Substitutions in a nanobody designed against a sigma factor-like helix-turn-helix protein

The target is a sigma factor-like helix-turn-helix DNA-binding protein from Shouchella clausii.

Target sequence: MRIEDALSVLTENEKEIFLMHYARNLSLGQIAKYRNVKKTSVQNQLERAKRKIREQTSCSLFAFAG

Starting nanobody (VHH), numbered sequentially along the chain: EVKLVESGGGLVQPGGSLRLSCAASGSISSFFHMGWYRQTPGKQRDLVADINIGGRILYGDSVKGRFTISRDNTKNTVYLQMNSLKPEDTAVYYCYGLLRSGAQYWGQGTQVTVSS

A model of the two together, with the target as the first chain:
Amino acid sequence: MRIEDALSVLTENEKEIFLMHYARNLSLGQIAKYRNVKKTSVQNQLERAKRKIREQTSCSLFAFAG
Amino acid sequence: EVKLVESGGGLVQPGGSLRLSCAASGSISSFFHMGWYRQTPGKQRDLVADINIGGRILYGDSVKGRFTISRDNTKNTVYLQMNSLKPEDTAVYYCYGLLRSGAQYWGQGTQVTVSS
Repeated sequence: MRIEDALSVLTENEKEIFLMHYARNLSLGQIAKYRNVKKTSVQNQLERAKRKIREQTSCSLFAFAG
Repeated sequence: EVKLVESGGGLVQPGGSLRLSCAASGSISSFFHMGWYRQTPGKQRDLVADINIGGRILYGDSVKGRFTISRDNTKNTVYLQMNSLKPEDTAVYYCYGLLRSGAQYWGQGTQVTVSS
């Protein structure tokens, strides 16, 4: 599965947070400072992004039809 | 083939200034994020500065107030103005770019040495 396809299910904010954390190795605190929000807001958005990606991978009918 | 090319590194005395530049070679869409990391031997790369396509900026704590990042989206170029340099700023500085697709690009690095 291409990373581009996995990212397509995310909102713009979720995508930025996800990429900053996993691709850029930035901490949740750094991302919170960057976005001028609480760390818990970043954590919640990151968890939502991870859930969407897991659900996309698990629910792919093409993987079962293949 | 897209490459990031850094320039502007070198040797400078404490208190001095340097300006780093990094440009993408080749035809590529504007980066979602561009910026600079630095690395000393035996340590992980540390964030120096990051700027997104909309101009939102994040600095590493140790450079805040001394370094200024900027970008030219039409040229896919990022700049780092480094003022009040300290020996602790000695490192290899890496340019990076991140596309919205998640694709990452890294430069080969440029040495900055701050020593009397």

All structures and effects reported here are computed predictions, not measurements.

Step 1. The substitution S101→F, in CDR3 of the nanobody, is predicted to be damaging relative to the starting design, which serves as the baseline. The serine lies against E4 on a target helix, and the phenylalanine does the same without reaching a new partner. A large nonpolar ring probably has little to offer an acidic neighbor. S101 is retained.

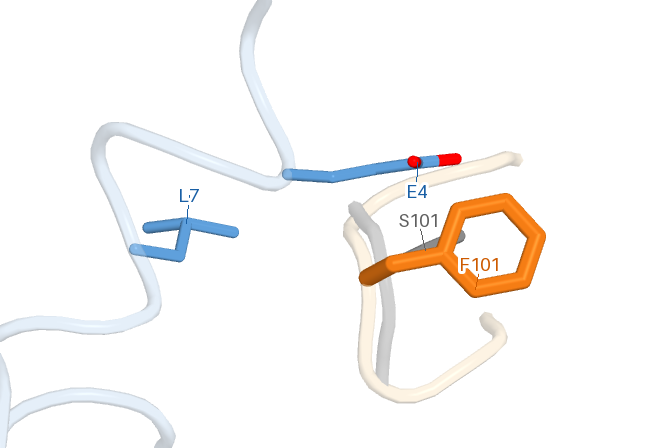
S101→F is shown near target E4 and L7, with the old side chain in gray, the new one in orange and target residues in blue. Throughout, dashed lines are the polar contacts of just the one model drawn; the description keeps to bonds found in a majority of the models.

Step 2. L98→K, also in CDR3, is expected to reduce affinity sharply. The leucine rests against target L19 and R24, whereas the lysine variant has no reliable modelled pose, so its contacts cannot be read. A positive charge would plausibly be unwelcome between a hydrophobic side chain and an arginine. The baseline keeps L98.

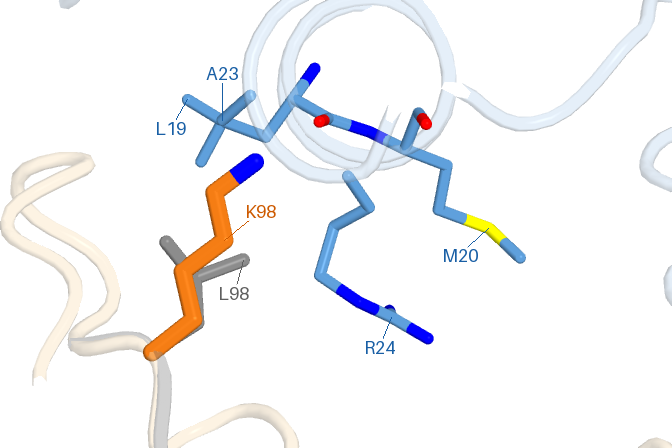
L98→K, with the variant laid onto the baseline pose, is shown beside target L19, M20, A23 and R24.

Step 3. L98→F gives a large predicted loss. Again the complex cannot be modelled with confidence. Phenylalanine preserves the nonpolar character of leucine, so hydrophobicity alone appears insufficient, and a rigid, flat ring may fit poorly against target L19 and R24. The substitution is discarded.

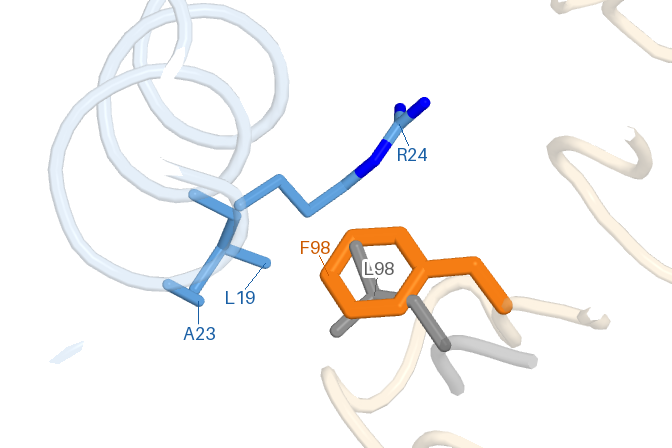
The site of L98→F is drawn with target L19, A23 and R24.

Step 4. With S101→L, the nanobody is predicted to bind more weakly. Like the serine it replaces, the leucine contacts only target E4. Together with step 1, this suggests that added nonpolar bulk is a liability beside this glutamate, whether aromatic or aliphatic. The starting design remains the baseline.

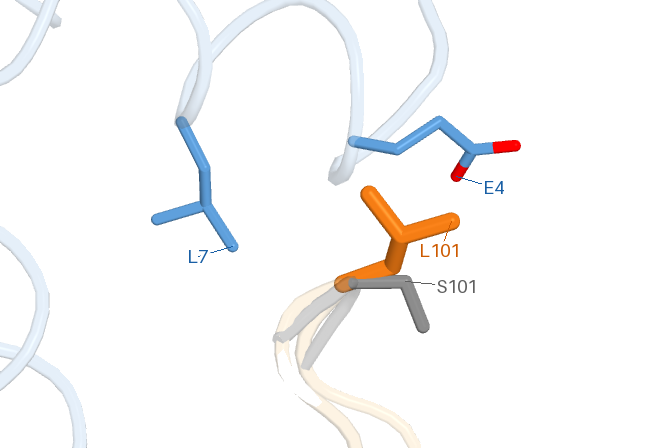
S101→L is viewed alongside target E4 and L7.

Step 5. F32→W, in CDR1, is predicted to be advantageous. The phenylalanine lies against target E16 and L19, while the tryptophan extends along E12, K15 and E16 of the same helix. Elsewhere, nanobody R100 gains a backbone hydrogen bond to target K15. The broader indole ring probably covers more of the aliphatic stems of these long, charged side chains. W32 is carried into the new baseline.

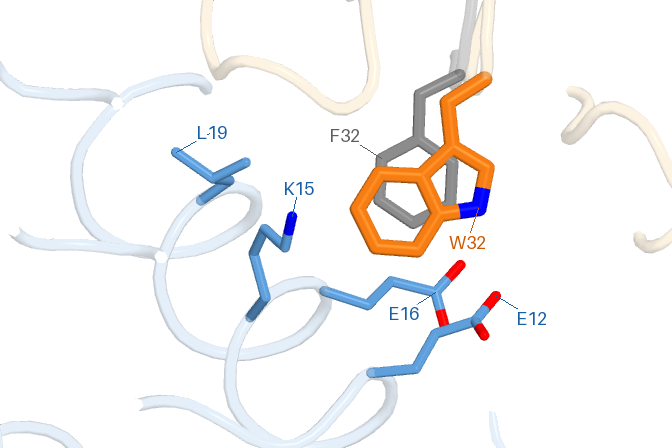
F32→W is shown against target E12, K15, E16 and L19.

Step 6. I57→T, in CDR2, is expected to reduce affinity. Both isoleucine and threonine only graze target Y34, so the contacts do not explain the result. An indirect effect on the shape of CDR2 is possible but not demonstrated. I57 stays.

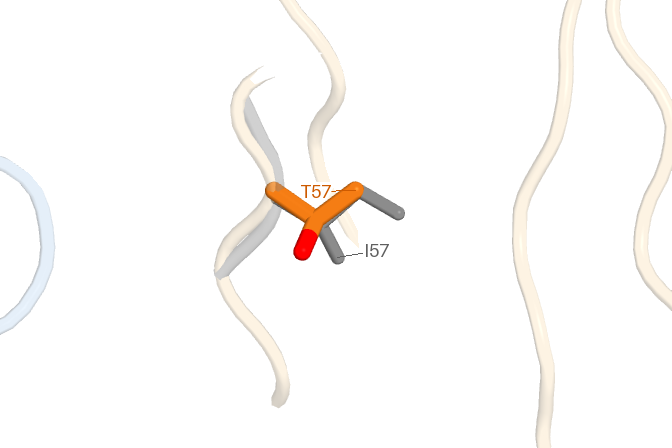
The close-up of I57→T has no target residue near enough to be drawn.

Step 7. A predicted loss follows R56→K in CDR2. The arginine lies against target Y34 and forms a hydrogen bond to its backbone, and the lysine reproduces both interactions. However, nanobody H33 loses contact with target M20, and nanobody N52 no longer packs against Y34. Conserving the charge is apparently not enough, perhaps because the broad guanidinium group helps to seat the surrounding residues. The baseline keeps R56.

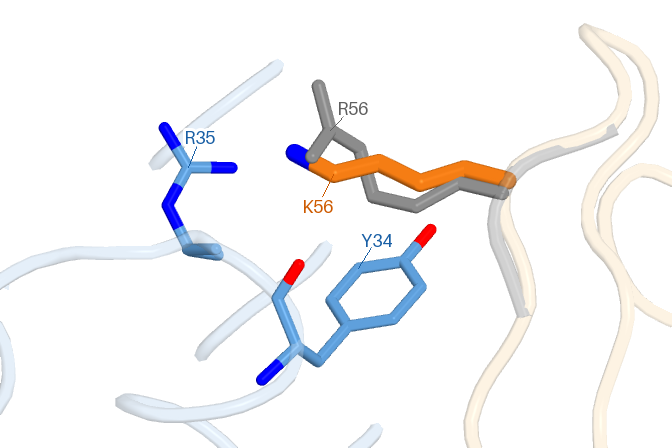
R56→K is drawn next to target Y34 and R35.

Step 8. L98→W is predicted to be strongly damaging. In the current baseline the leucine contacts target L19, and the tryptophan reaches M20 and R24 as well. That wider reach comes with losses for other nanobody residues: H33 leaves target M20, N52 loses its hydrogen bond to target E16, and Q104 leaves target A23. The indole seems to make room for itself at the expense of its neighbors, consistent with the poor result for a ring in step 3. L98 is retained.

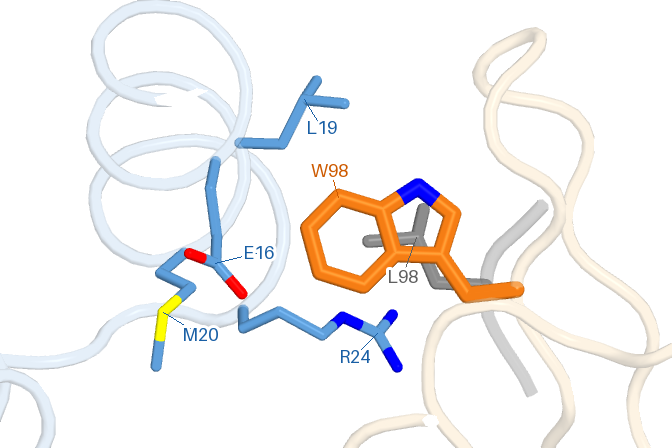
L98→W appears among target E16, L19, M20 and R24.

Step 9. The variant with Y96→W, at the base of CDR3, is predicted to bind much more weakly. Either aromatic residue lies against target R24. With tryptophan, though, framework residue Y37 loses its hydrogen bond to the R24 backbone, and nanobody H33 and L58 part from target M20 and Q30, respectively. Such scattered losses suggest that the larger ring shifts how the whole nanobody sits. The baseline is unchanged.

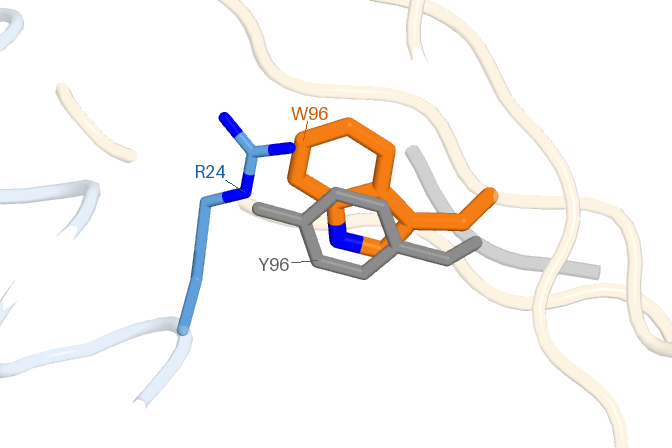
Y96→W is shown beside target R24.

Step 10. Q104→M, in CDR3, is expected to lower affinity. The glutamine contacts target A23, whereas the methionine lies against R24 instead. Nanobody D50 gains packing against R24, but nanobody H33 loses its contact with target M20. A polar amide may suit this position near the arginine better than a nonpolar chain of similar length. Q104 is kept.

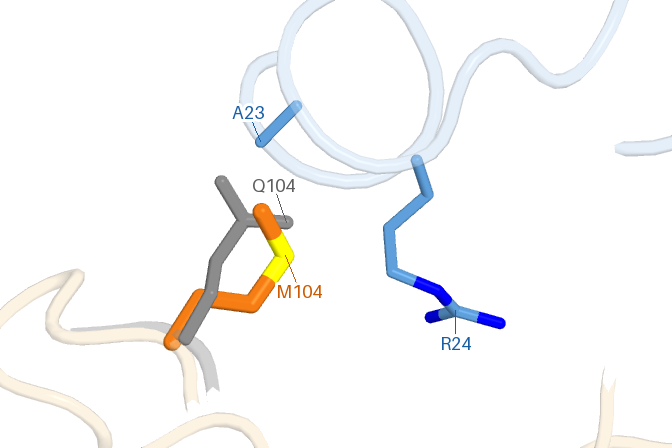
Q104→M is drawn with target A23 and R24.

Step 11. For N52→F, in CDR2, the predicted loss is large. The asparagine forms hydrogen bonds to target E16 and Y34 and also rests against Y34. No dependable pose is obtained with phenylalanine. Its side chain can neither donate nor accept those bonds, so the substitution probably removes a polar link between separate target helices while adding bulk. N52 remains in the baseline.

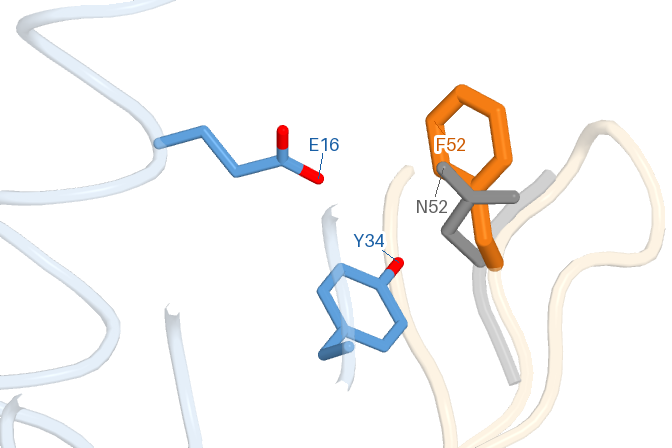
The site of N52→F is shown with target E16 and Y34.

Step 12. Q104→F is predicted to be severely damaging. The ring keeps the glutamine's contact with target A23 and adds R24, yet distant interactions disappear. Nanobody H33 leaves target M20, L58 leaves target Q30, and framework residue D61 loses its salt bridge to target K33. As in step 10, a nonpolar replacement fares poorly, and the bulkier one may also tilt the nanobody away from its other partners. It is not adopted.

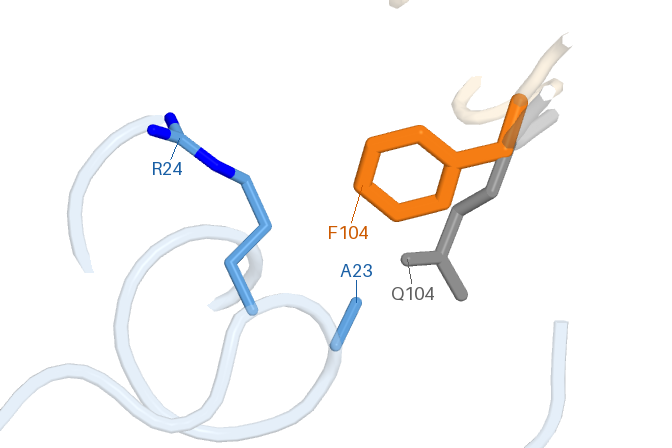
Q104→F is viewed next to target A23 and R24.

Step 13. Y96→D is expected to enhance affinity. Where the tyrosine packs against target R24, the aspartate forms a salt bridge with it, and nanobody H33 gains a hydrogen bond to the same arginine. Set against the tryptophan of step 9, this suggests that a compact, oppositely charged partner serves R24 better than a large aromatic surface. D96 joins W32 in the baseline.

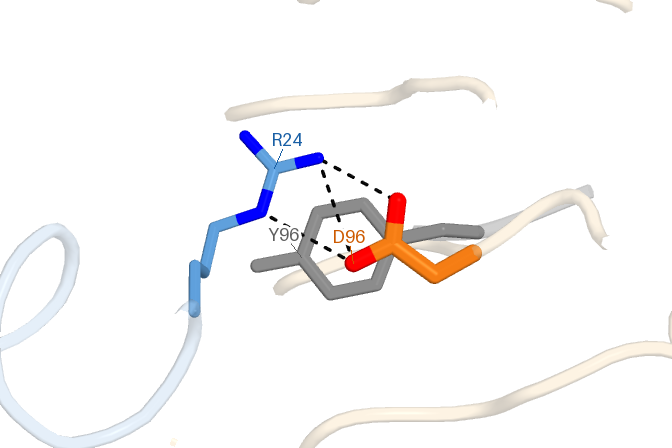
Y96→D is shown alongside target R24.

Step 14. S101→T is predicted to be tolerated, with essentially no change from the baseline. The threonine contacts target E4 just as the serine does, although nanobody N52 loses its packing against target Y34. Threonine is still small and carries a hydroxyl, which may be why it avoids the penalty seen with phenylalanine and leucine. With no predicted gain, S101 stays.

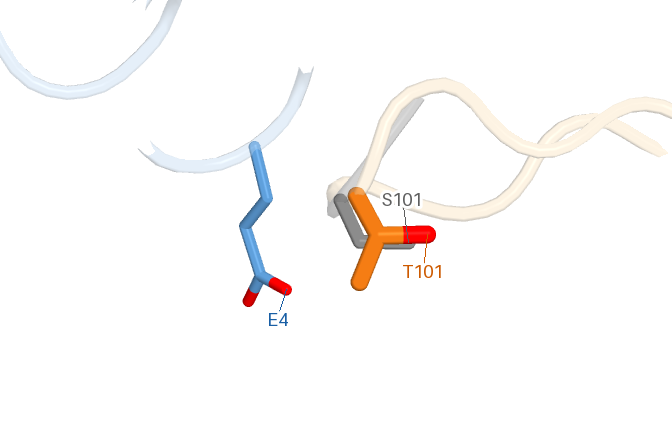
S101→T is drawn beside target E4.

Step 15. With S101→P, the nanobody is predicted to bind far more weakly. The serine contacts target E4, but the proline variant cannot be placed reliably on the target. Proline removes both the hydroxyl and the backbone amide hydrogen, and it restricts backbone rotation. It may therefore distort CDR3 next to nanobody R100, which engages target E12 and K15. The substitution is dropped.

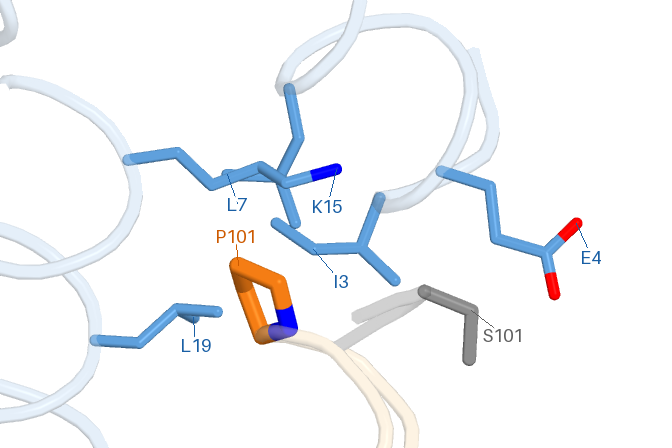
S101→P, with the variant laid onto the baseline pose, is shown near target I3, E4, L7, K15 and L19.

Step 16. L98→M yields a predicted gain. The methionine lies against target L19 and R24, as the leucine does in this baseline. Nanobody Q104 acquires a hydrogen bond to R24, while H33 gives up its own. Methionine is uncharged, unbranched and flexible, so it can plausibly adapt to a space that suits neither the charge of lysine nor the rings of phenylalanine and tryptophan. The baseline now carries W32, D96 and M98.

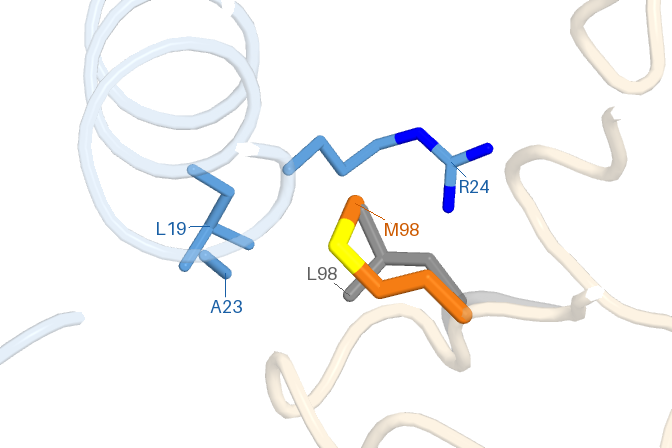
L98→M appears with target L19, A23 and R24.

Step 17. G102→V, in CDR3, is expected to reduce affinity greatly. The glycine only brushes target L19 and A23, whereas the valine presses against I3, E4 and L19. Despite this added contact, nanobody Q104 loses its hydrogen bond to target R24. The loop may need the backbone freedom of glycine, or may simply lack room for a branched side chain. G102 is retained.

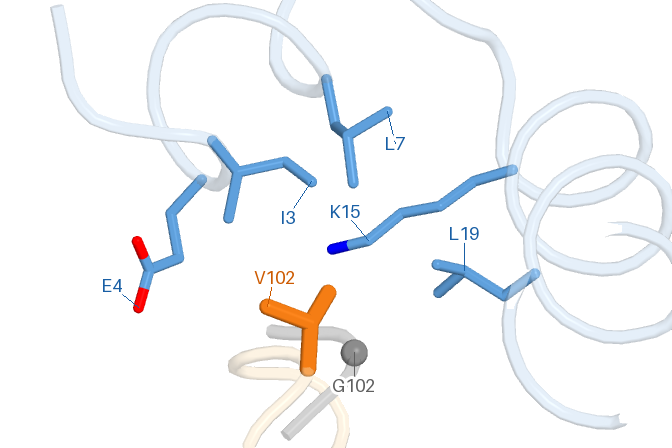
G102→V is shown near target I3, E4, L7, K15 and L19.

Step 18. N52→L is predicted to be highly damaging. The leucine still rests against target Y34 but cannot make the asparagine's hydrogen bonds to E16 and Y34. The interface also rearranges: nanobody H33 loses its hydrogen bond and packing with target E16, W32 gives up target K15 and picks up M20, and Y37 gains packing and a hydrogen bond with target R24. Because leucine is close to asparagine in size, this result and step 11 point to the polar amide as the important feature. N52 is kept.

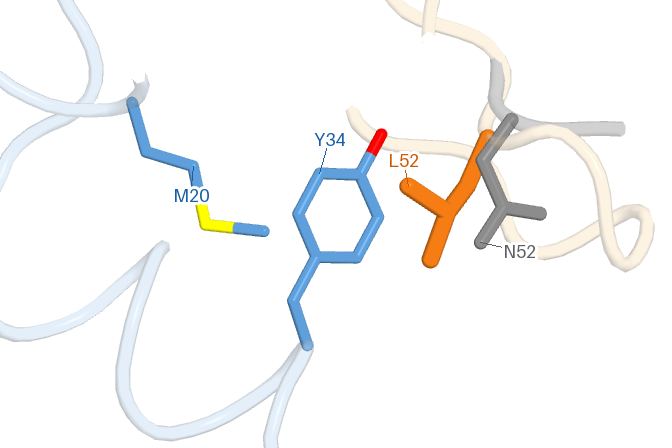
N52→L, with the baseline nanobody laid onto the new pose, is drawn beside target M20 and Y34.

Step 19. W32→R brings a large predicted loss. In the baseline the tryptophan spans target E12, K15, E16 and L19, while the arginine variant yields no trustworthy pose. Although the nearby glutamates could in principle pair with an arginine, the results for phenylalanine, tryptophan and arginine suggest that this patch responds to aromatic coverage more than to a complementary charge. W32 stays.

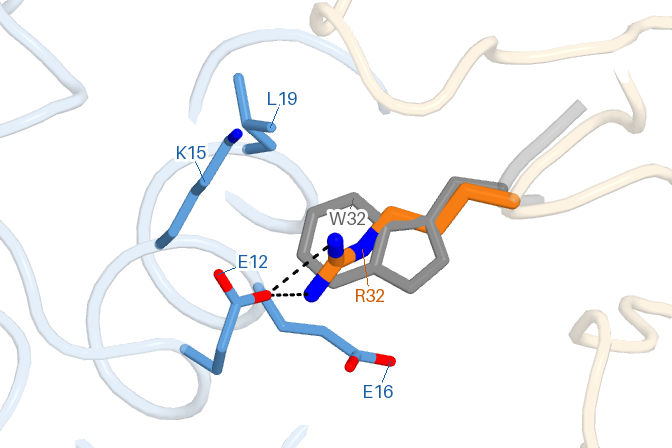
The site of W32→R is shown with target E12, K15, E16 and L19.

The best design overall combines F32→W, Y96→D and L98→M. It has a confidently modelled interface and is predicted to bind much more tightly than the starting nanobody.

Final nanobody sequence: EVKLVESGGGLVQPGGSLRLSCAASGSISSFWHMGWYRQTPGKQRDLVADINIGGRILYGDSVKGRFTISRDNTKNTVYLQMNSLKPEDTAVYYCDGMLRSGAQYWGQGTQVTVSS

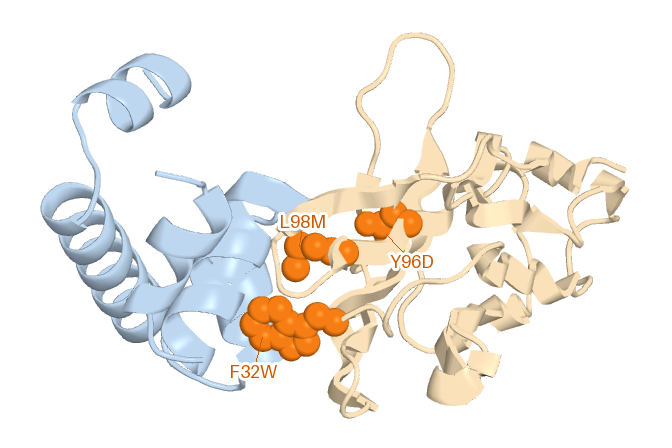
The whole final complex is shown with the target in pale blue, the nanobody in pale orange and the side chains that differ from the start as orange spheres.

The predictions favor a binder that surrounds target R24 with acidic and polar partners. Nanobody D50 and D96 form salt bridges with it, Q104 adds a hydrogen bond, and Y37 bonds to its backbone. Beside these, position 98 does best with a flexible, uncharged, non-aromatic chain against target L19 and R24, with methionine ahead of leucine. Along the target helix bearing E12, K15, E16 and L19, the preference is for a broad aromatic residue at nanobody position 32, while R100 pairs with E12.

At target E16 and Y34, the models favor the small hydrogen-bonding amide of nanobody N52, with H33 also bonding to E16 and arginine preferred to lysine at position 56. Nanobody L47 on target L26, L58 on Q30 and Y34, and D61 paired with K33 complete the interface. These three positions, like H33, Y37, D50 and R100, are not varied here, so their roles rest on modelled contacts alone. In CDR3, the predictions favor serine or threonine at position 101 and glycine over valine at 102.

The substitutions to avoid, on these predictions, are nonpolar replacements at nanobody positions 52, 101 and 104, aromatic rings at 98, tryptophan at 96, and positive charge at 32 or 98. Threonine at 57 is also disfavored, for no evident reason. Larger side chains that reach more of the target are repeatedly predicted to bind more weakly when they cost interactions elsewhere, so the models favor added bulk only where the surrounding polar network survives it.